The target is a bacterial CopC domain-containing protein: MTPLKLKRLILFGAVIFMISPSPARGHAFPMRSEPRVGRTIVTSPQKVTIWFDGELEAAFSTIAVYNSSKQRIDKGNGRVNPSDATVLEVEIPPLPAGTYRVHWSVVAKDTHRTEGDFPFTVEGKFP

The starting binder is a nanobody, numbered sequentially along its chain: DVQLQASGGGSVQAGGSLRLSCVASQNISRFDSMGWYRQVPGSQRERVALIFGDNTTYAGSVEGRFTISRDNAKNSIYLQMNNLKPEDSAVYYCRAADENEYWGQGTQVTVSS

The two are predicted to dock like this:
């Protein structure tokens, strides 16, 4: 196949490349969170939110929050936001001072699973 | 203000390797995420690799071939790209995010068969 014939095949395949998936379409990447990754906050948050750069499958995407003793402390209502399929959220009760870990596992619309975790710290008031 | 400077692109034969660098003007520990995206003309930017907290995530098409890493002392992230394929040819962009989103200028990677 000469370069010119390959360019013709690429031109016919250009329809495929112009509309075909990029190799990276499989995964939804977490972009930002509230609480921020690894940050110390002074006010106990009401919710943990993670923004992704792609849409999530609600049925297979989960989020949980654990304290430093590895006990789950969120309200059990983790979900993909029904108004924004790129947002994963869970409510949490008022938290005592300490370090917490957010565990998340998501399935993107193309069926690939991505998972991870990150910490945040709630600063306590001292008597 | 945040500035990101991407470099390390170039031309290479299929099967070759390149290492991209992205230097931030600020302490990179401030960001929730930093990563690499790529764009072929006429397409949307696509995900390549990301650091989010202590976790790394890769596009399926580059997993096992590309490695993202971070050097906080140099305010830099890197993308080691091994076993390059023609479909890896694109402009590669560095991205960082906190409350805002920051993009570097691109660096061209061209992989010839």
């Amino acid at each position: 196949m000469t370069p010119l014939k390959l360019k013709r095949l690429i031109l016919f395949g250009a329809v495929i490349f112009m509309i075909s998936p990029s190799p990276a379409r499989g995964h939804a990447f977490p972009m930002r969170s509230e609480p921020r990754v690894g940050r110390t906050i002074v006010t106990s948050p009401q919710k943990v939110t993670i923004w992704f750069d792609g849409e999530l499958e609600a049925a297979f995407s989960t989020i949980a929050v654990y304290n430093s003793s590895k006990q789950r402390i969120d309200k059990g209502n983790g979900r993909v936001n029904p108004s924004d399929a790129t947002v994963l959220e869970v409510e949490i009760p008022p938290l005592p001072a300490g370090t917490y870990r957010v565990h998340w596992s998501v399935v993107a619309k193309d069926t690939h699973r991505t998972e991870g975790d990150f910490p945040f710290t709630v600063e306590g008031k001292f008597p | 203000d945040v500035q990101l400077q991407a470099s390390g692109g170039g031309s290479v034969q299929a099967g070759g390797s390149l290492r991209l660098s992205c230097v931030a003007s600020q302490n990179i520990s401030r960001f929730d995420s930093m990563g690499w995206y790529r764009q072929v003309p006429g397409s949307q930017r696509e995900r390549v690799a990301l650091i989010f907290g202590d976790n790394t995530t890769y596009a399926g098409s580059v997993e096992g071939r590309f490695t993202i890493s971070r050097d906080n002392a140099k305010n830099s992230i890197y993308l080691q790209m091994n076993n390059l394929k023609p479909e890896d040819s694109a402009v590669y962009y560095c991205r960082a995010a906190d409350e805002n989103e920051y993009w570097g200028q691109g660096t061209q990677v061209t992989v010839s068969s």

All structures and outcomes here are computational predictions of the binding interface, not measurements.

## Mutant 1: position 29

Q: The binder's Ser29, in CDR1, only grazes target Arg39. What does leucine in its place do?

A: The substitution is predicted to be neutral and is not kept. Leu29 makes no lasting contact with the target, which probably explains why.

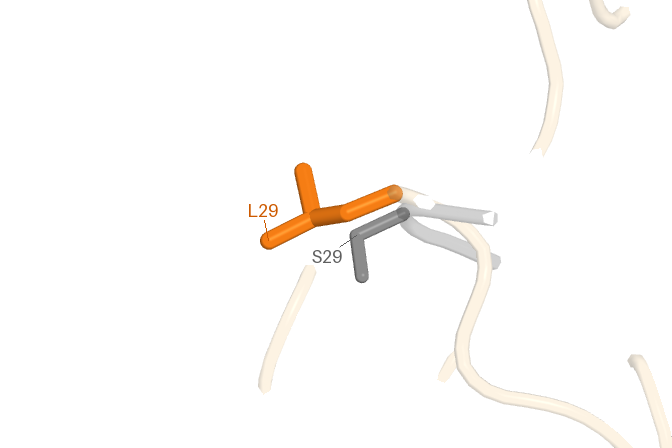
Leucine (orange) in place of binder Ser29 (gray), with no target residue (blue in other close-ups) near enough to draw. Dashes in these pictures mark polar contacts in a single prediction; a bond that most other predictions lack is treated as absent in the text.

## Mutant 2: positions 33 and 52

Q: Binder Ser33 (CDR1) rests against target Met31 and hydrogen-bonds to its backbone, while Phe52 (CDR2) sits among target Pro30, Met31, Arg32, Val37 and Phe118. What follows from asparagine in place of Ser33 and leucine in place of Phe52?

A: Predicted affinity is far lower, so the parent sequence (the best design so far) stays. No reliable binding pose emerges. Leucine may underfill the ring's largely hydrophobic site, but this mutant cannot separate the two substitutions.

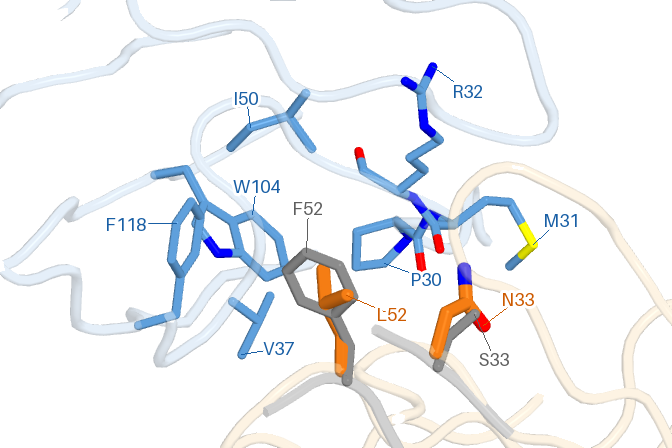
Binder Asn33 and Leu52, overlaid on the parent's pose, with target Pro30, Met31, Val37 and Phe118.

## Mutant 3: positions 33 and 95

Q: Binder Ser33 and Arg95 (CDR3) both touch target Met31. What about tyrosine in place of Ser33 and tryptophan in place of Arg95?

A: This is a poorer predicted binder, and both substitutions are dropped. The pose is uncertain, so crowding by the bulky rings is only a guess.

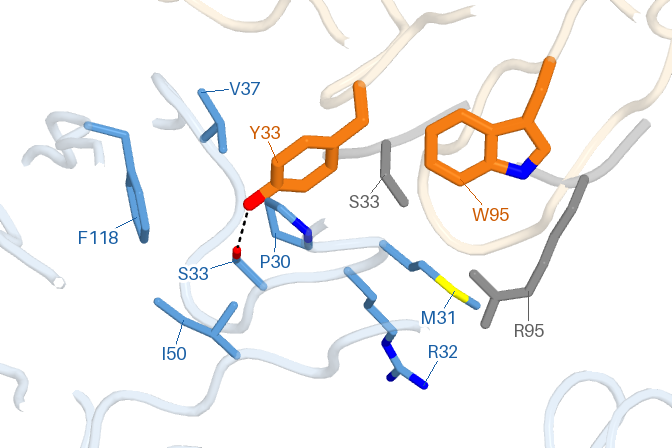
Binder Tyr33 and Trp95 with target Pro30, Met31 and Arg32.

## Mutant 4: positions 32 and 59

Q: Binder Asp32 (CDR1) forms a salt bridge with target Arg36, touches Arg32 and hydrogen-bonds to the target backbone at Ser33 and Val37. Binder Ala59 (CDR2) brushes target His27 and Phe29. What happens with alanine in place of Asp32 and proline in place of Ala59?

A: Computed binding is about the same, and neither is kept. The pose shifts, Ala32 touches only target Val37, and Pro59 has no stable partner. The contacts do not explain why losing the polar bonds costs so little.

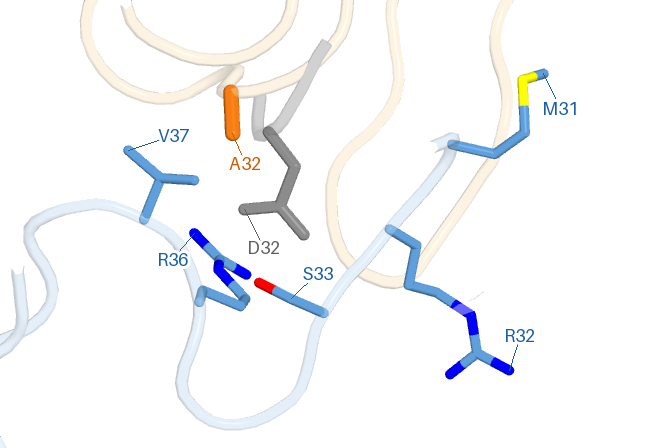
Alanine in place of binder Asp32, with target Arg32, Arg36 and Val37.

## Mutant 5: position 32

Q: What does threonine in place of binder Asp32, the partner of target Arg36, do on its own?

A: The modelled interaction gets weaker, so aspartate stays. Thr32 only skims the target, and hydrogen bonds from binder Arg30 to target Arg36 and binder Ser33 to target Met31 disappear. Since alanine is tolerated alongside Pro59, lost charge may matter less than a branched side chain disturbing its neighbours.

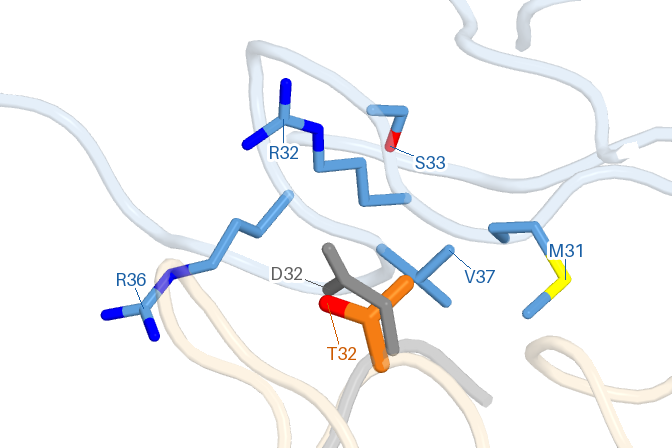
Threonine in place of binder Asp32, with target Met31, Arg36 and Val37.

## Mutant 6: position 30

Q: Binder Arg30 (CDR1) hydrogen-bonds through its backbone to target Arg36 and Arg39. How does aspartate in its place fare?

A: Predicted affinity is higher, and Asp30 joins the parent sequence. It keeps the backbone bonds and adds a salt bridge to target Arg39. A negative charge plausibly suits this arginine-rich loop.

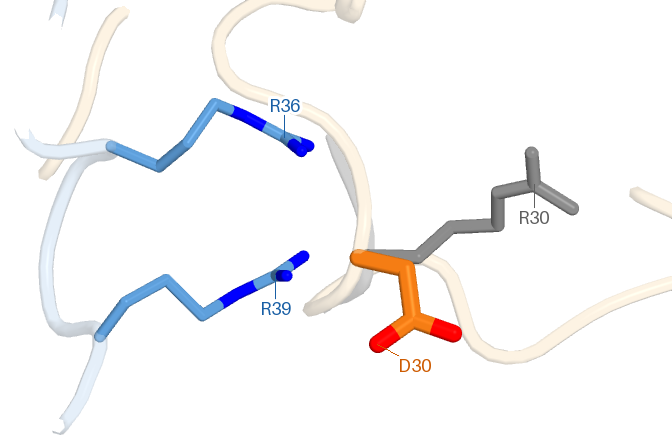
Aspartate in place of binder Arg30, with target Arg36 and Arg39.

## Mutant 7: position 32

Q: Binder Asp32 still pairs with target Arg36. What is the effect of lysine in its place?

A: Computed binding goes down sharply, and lysine is rejected. The binder cannot be placed with confidence, but repulsion from the target's nearby arginines is a likely cause.

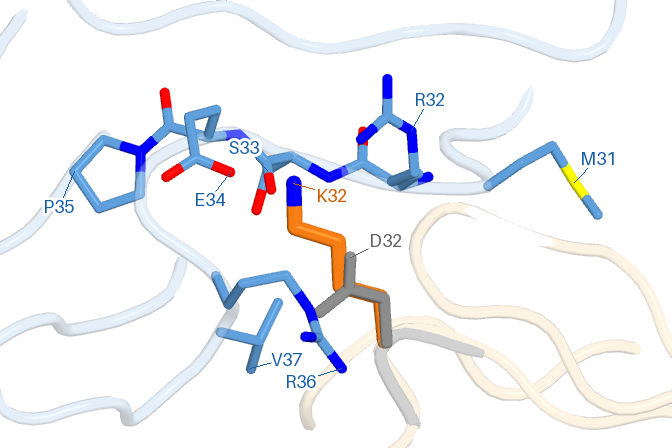
Lysine in place of binder Asp32, overlaid on the parent's pose, with target Arg32, Arg36 and Val37.

## Mutant 8: position 33

Q: What comes of arginine in place of binder Ser33, which hydrogen-bonds to the backbone of target Met31?

A: The substitution is predicted to be beneficial and is carried forward. Arg33 still lies against target Met31, now bonds to the backbone of Phe29 and Pro30, and forms a salt bridge with Asp53. Its length and charge probably let it engage an acid that serine cannot reach.

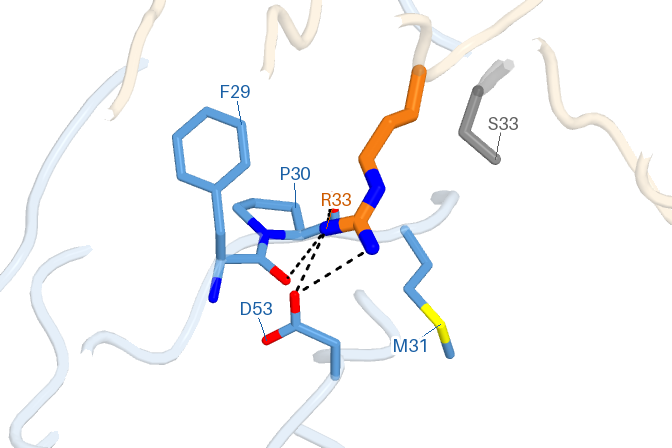
Arginine in place of binder Ser33, with target Phe29, Pro30, Met31 and Asp53.

## Mutant 9: position 53

Q: Binder Gly53 (CDR2) makes only glancing contact with target Val37. What does tryptophan in its place do?

A: The modelled interaction gets stronger, and Trp53 enters the parent sequence. Its rings cover target Val37, Gly38, Phe118 and Pro119, apparently burying a hydrophobic patch that glycine leaves open.

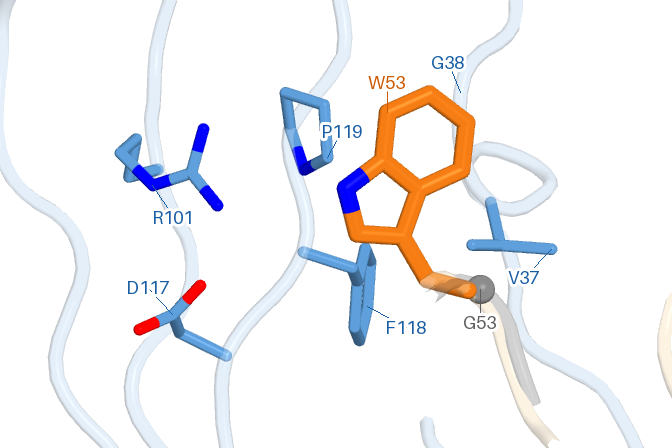
Tryptophan in place of binder Gly53, with target Val37, Gly38, Phe118 and Pro119.

## Mutant 10: position 56

Q: Binder Thr56 (CDR2) lightly touches target Phe29. What about methionine in its place?

A: Methionine is predicted to be deleterious and is discarded. It finds no steady partner, the pose moves, and binder Asp30 loses its backbone bond to target Arg36. Other contacts form, however, so the cause is unclear.

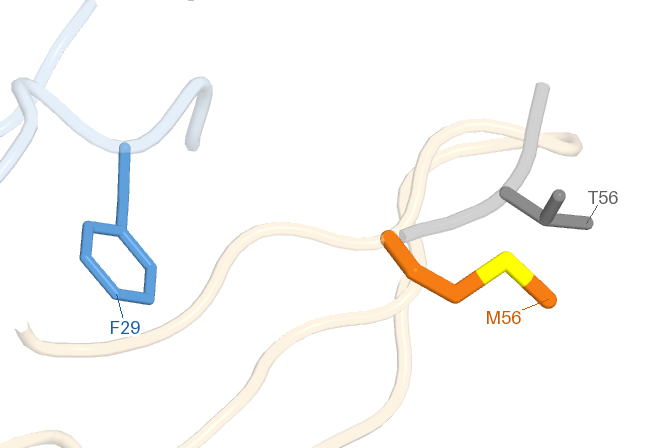
Methionine in place of binder Thr56, with target Phe29.

## Mutant 11: position 52

Q: Binder Phe52 now contacts target Phe29, Pro30, Met31, Arg32, Val37 and Phe118. How does leucine in its place fare as the only substitution?

A: The mutant is a much poorer predicted binder, with no dependable pose, so Phe52 stays. Leucine is also hydrophobic, which suggests that the ring's size and flat shape matter. This substitution could by itself account for mutant 2.

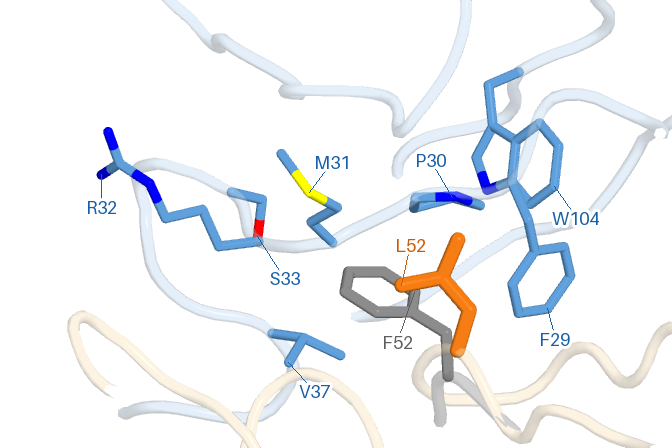
Leucine in place of binder Phe52, overlaid on the parent's pose, with target Pro30, Met31, Arg32 and Val37.

## Mutant 12: positions 50 and 57

Q: Binder Leu50 and Thr57, both in CDR2, lean on target Phe29. What follows from valine in place of Leu50 and phenylalanine in place of Thr57?

A: Computed binding goes up, and both are kept. In a shifted pose, Val50 still touches target Phe29, while Phe57 meets target Phe29, Pro30, Trp104 and Thr114. Binder Glu99 also regains a salt bridge to target Arg36. The broader aromatic packing may help, but neither substitution is tested alone.

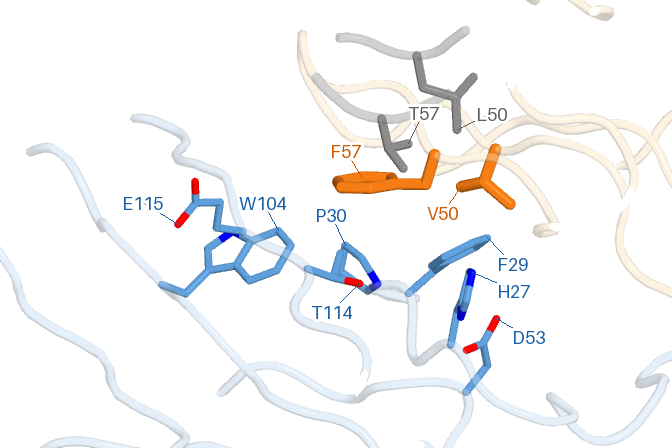
Binder Val50 and Phe57 with target Phe29, Pro30, Trp104 and Thr114.

## Mutant 13: positions 32 and 33

Q: Binder Asp32 and Arg33 pair with target Arg36 and Asp53, respectively. What happens with threonine in place of Asp32 and tyrosine in place of Arg33?

A: Predicted affinity is much lower, and the parent sequence stands. Thr32 touches target Val37 and Tyr33 touches target Met31, but their predecessors' salt bridges and the bond to target Pro30 are gone. Packing seemingly cannot replace these, though each substitution's share is unknown.

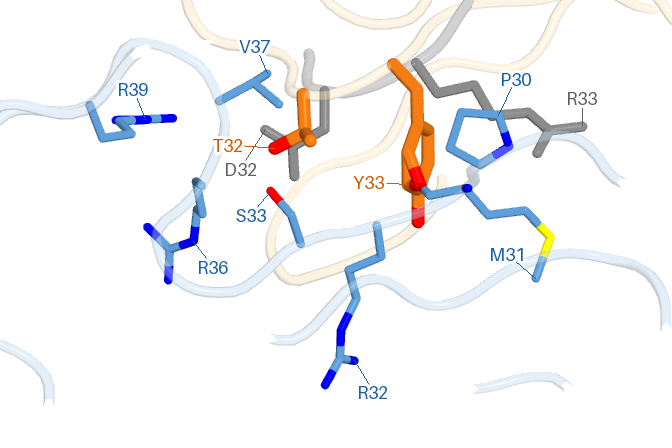
Binder Thr32 and Tyr33 with target Pro30, Met31, Arg36 and Val37.

## Mutant 14: position 101

Q: Binder Glu101 (CDR3) has no persistent contact with the target. What does leucine in its place do?

A: The modelled interaction is essentially unchanged, and glutamate stays. Leu101 finds no partner either, suggesting that this position lies outside the interface.

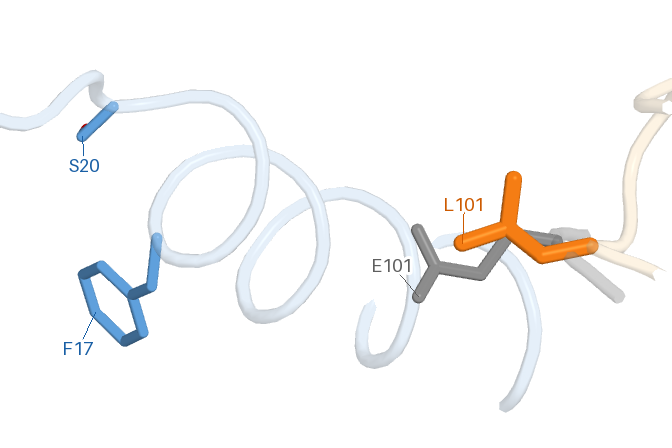
Leucine in place of binder Glu101, with target Phe17 and Ser20.

## Mutant 15: position 30

Q: Binder Asp30 bonds through its backbone to target Arg36 and Arg39. What comes of restoring arginine in its place?

A: The reversal is predicted to be neutral, so Asp30 remains. Arg30 makes the same backbone bonds. The salt bridge gained in mutant 6 is already absent from this parent sequence, which may be why aspartate has lost its advantage.

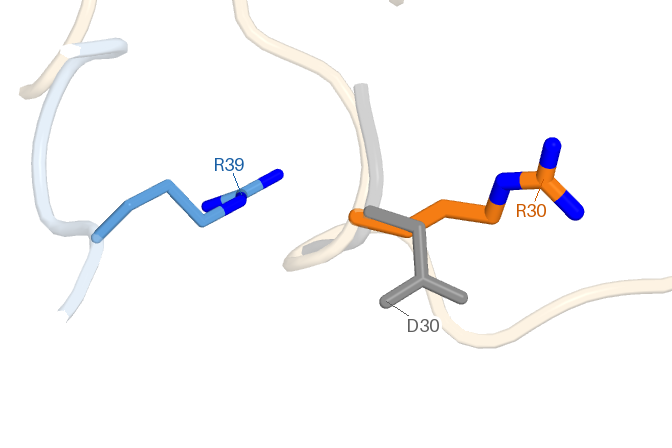
Arginine in place of binder Asp30, with target Arg39.

## Mutant 16: position 53

Q: Binder Trp53 lies across target Val37, Gly38, Phe118 and Pro119. What about isoleucine in its place?

A: The modelled interaction gets far weaker, and tryptophan is retained. Ile53 reaches target Val37 and Phe118 but misses Gly38 and Pro119, so the patch appears to need a broad side chain.

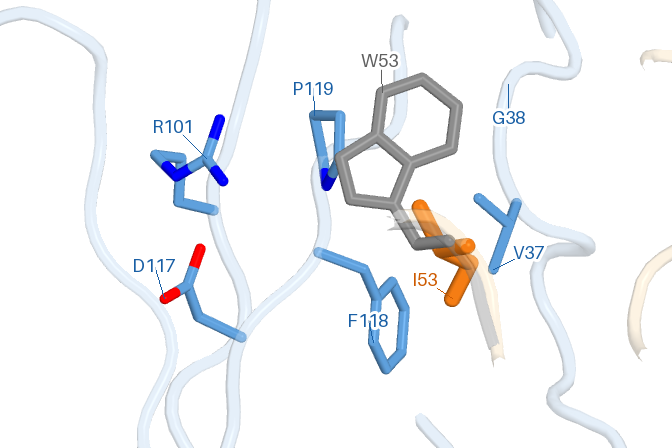
Isoleucine in place of binder Trp53, with target Val37, Gly38, Phe118 and Pro119.

## Mutant 17: position 101

Q: How does threonine fare in place of binder Glu101, which lacks a stable target partner?

A: Predicted affinity is about the same, and the parent sequence stays. Like leucine, threonine does not engage the target, probably because it sits too far from the binding site.

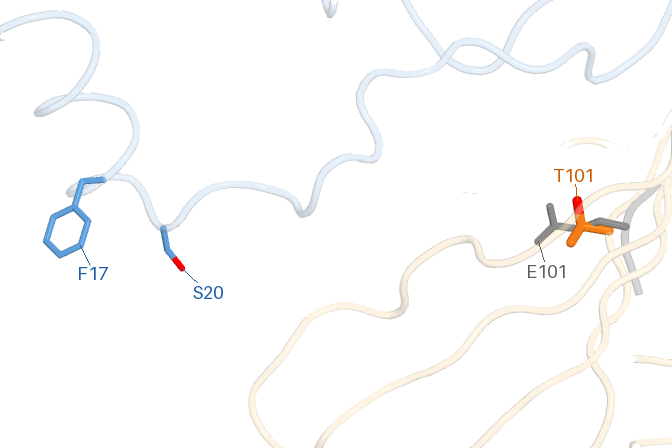
Threonine in place of binder Glu101, with target Phe17 and Ser20.

## What the predictions favor

The best design overall is: DVQLQASGGGSVQAGGSLRLSCVASQNISDFDRMGWYRQVPGSQRERVAVIFWDNTFYAGSVEGRFTISRDNAKNSIYLQMNNLKPEDSAVYYCRAADENEYWGQGTQVTVSS

It carries Asp30, Arg33, Val50, Trp53 and Phe57, and is a far better predicted binder than the starting nanobody, with a confidently modelled interface.

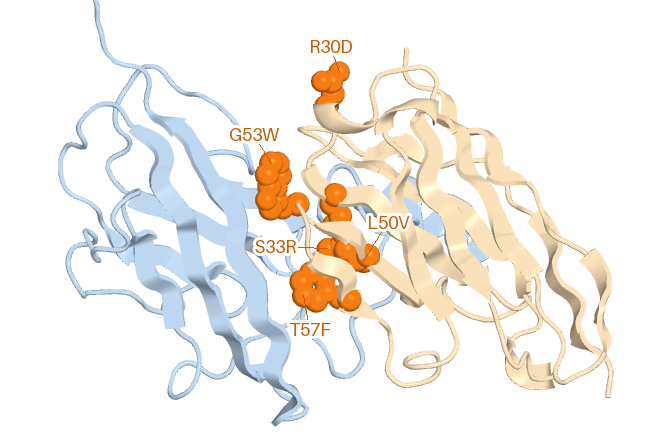
The final complex, with the target pale blue, the binder pale orange and side chains that differ from the start as orange spheres.

The predictions favor an aromatic CDR2 over the target's hydrophobic surface. Binder Phe52 sits against target Pro30, Met31, Val37 and Phe118, and binder Trp53 extends the cover to target Gly38 and Pro119. Binder Phe57 and Val50, favored as a pair, meet target Phe29, with the ring also reaching Trp104.

Around this core they favor complementary charges: a long, positive side chain at binder position 33 for target Asp53, and aspartate at position 32 for target Arg36. Binder Arg47 and Glu99 pair with those same respective residues, and binder Asn55 bonds to the backbone of target Asp117, though these three are untested. In the final design, position 30 acts through its backbone and accepts either charge.

The changes to avoid in the binder are smaller aliphatic side chains at 52 or 53, lysine or threonine at 32, and methionine at 56. The substitutions tried at 29 and 101 make little difference to predicted binding.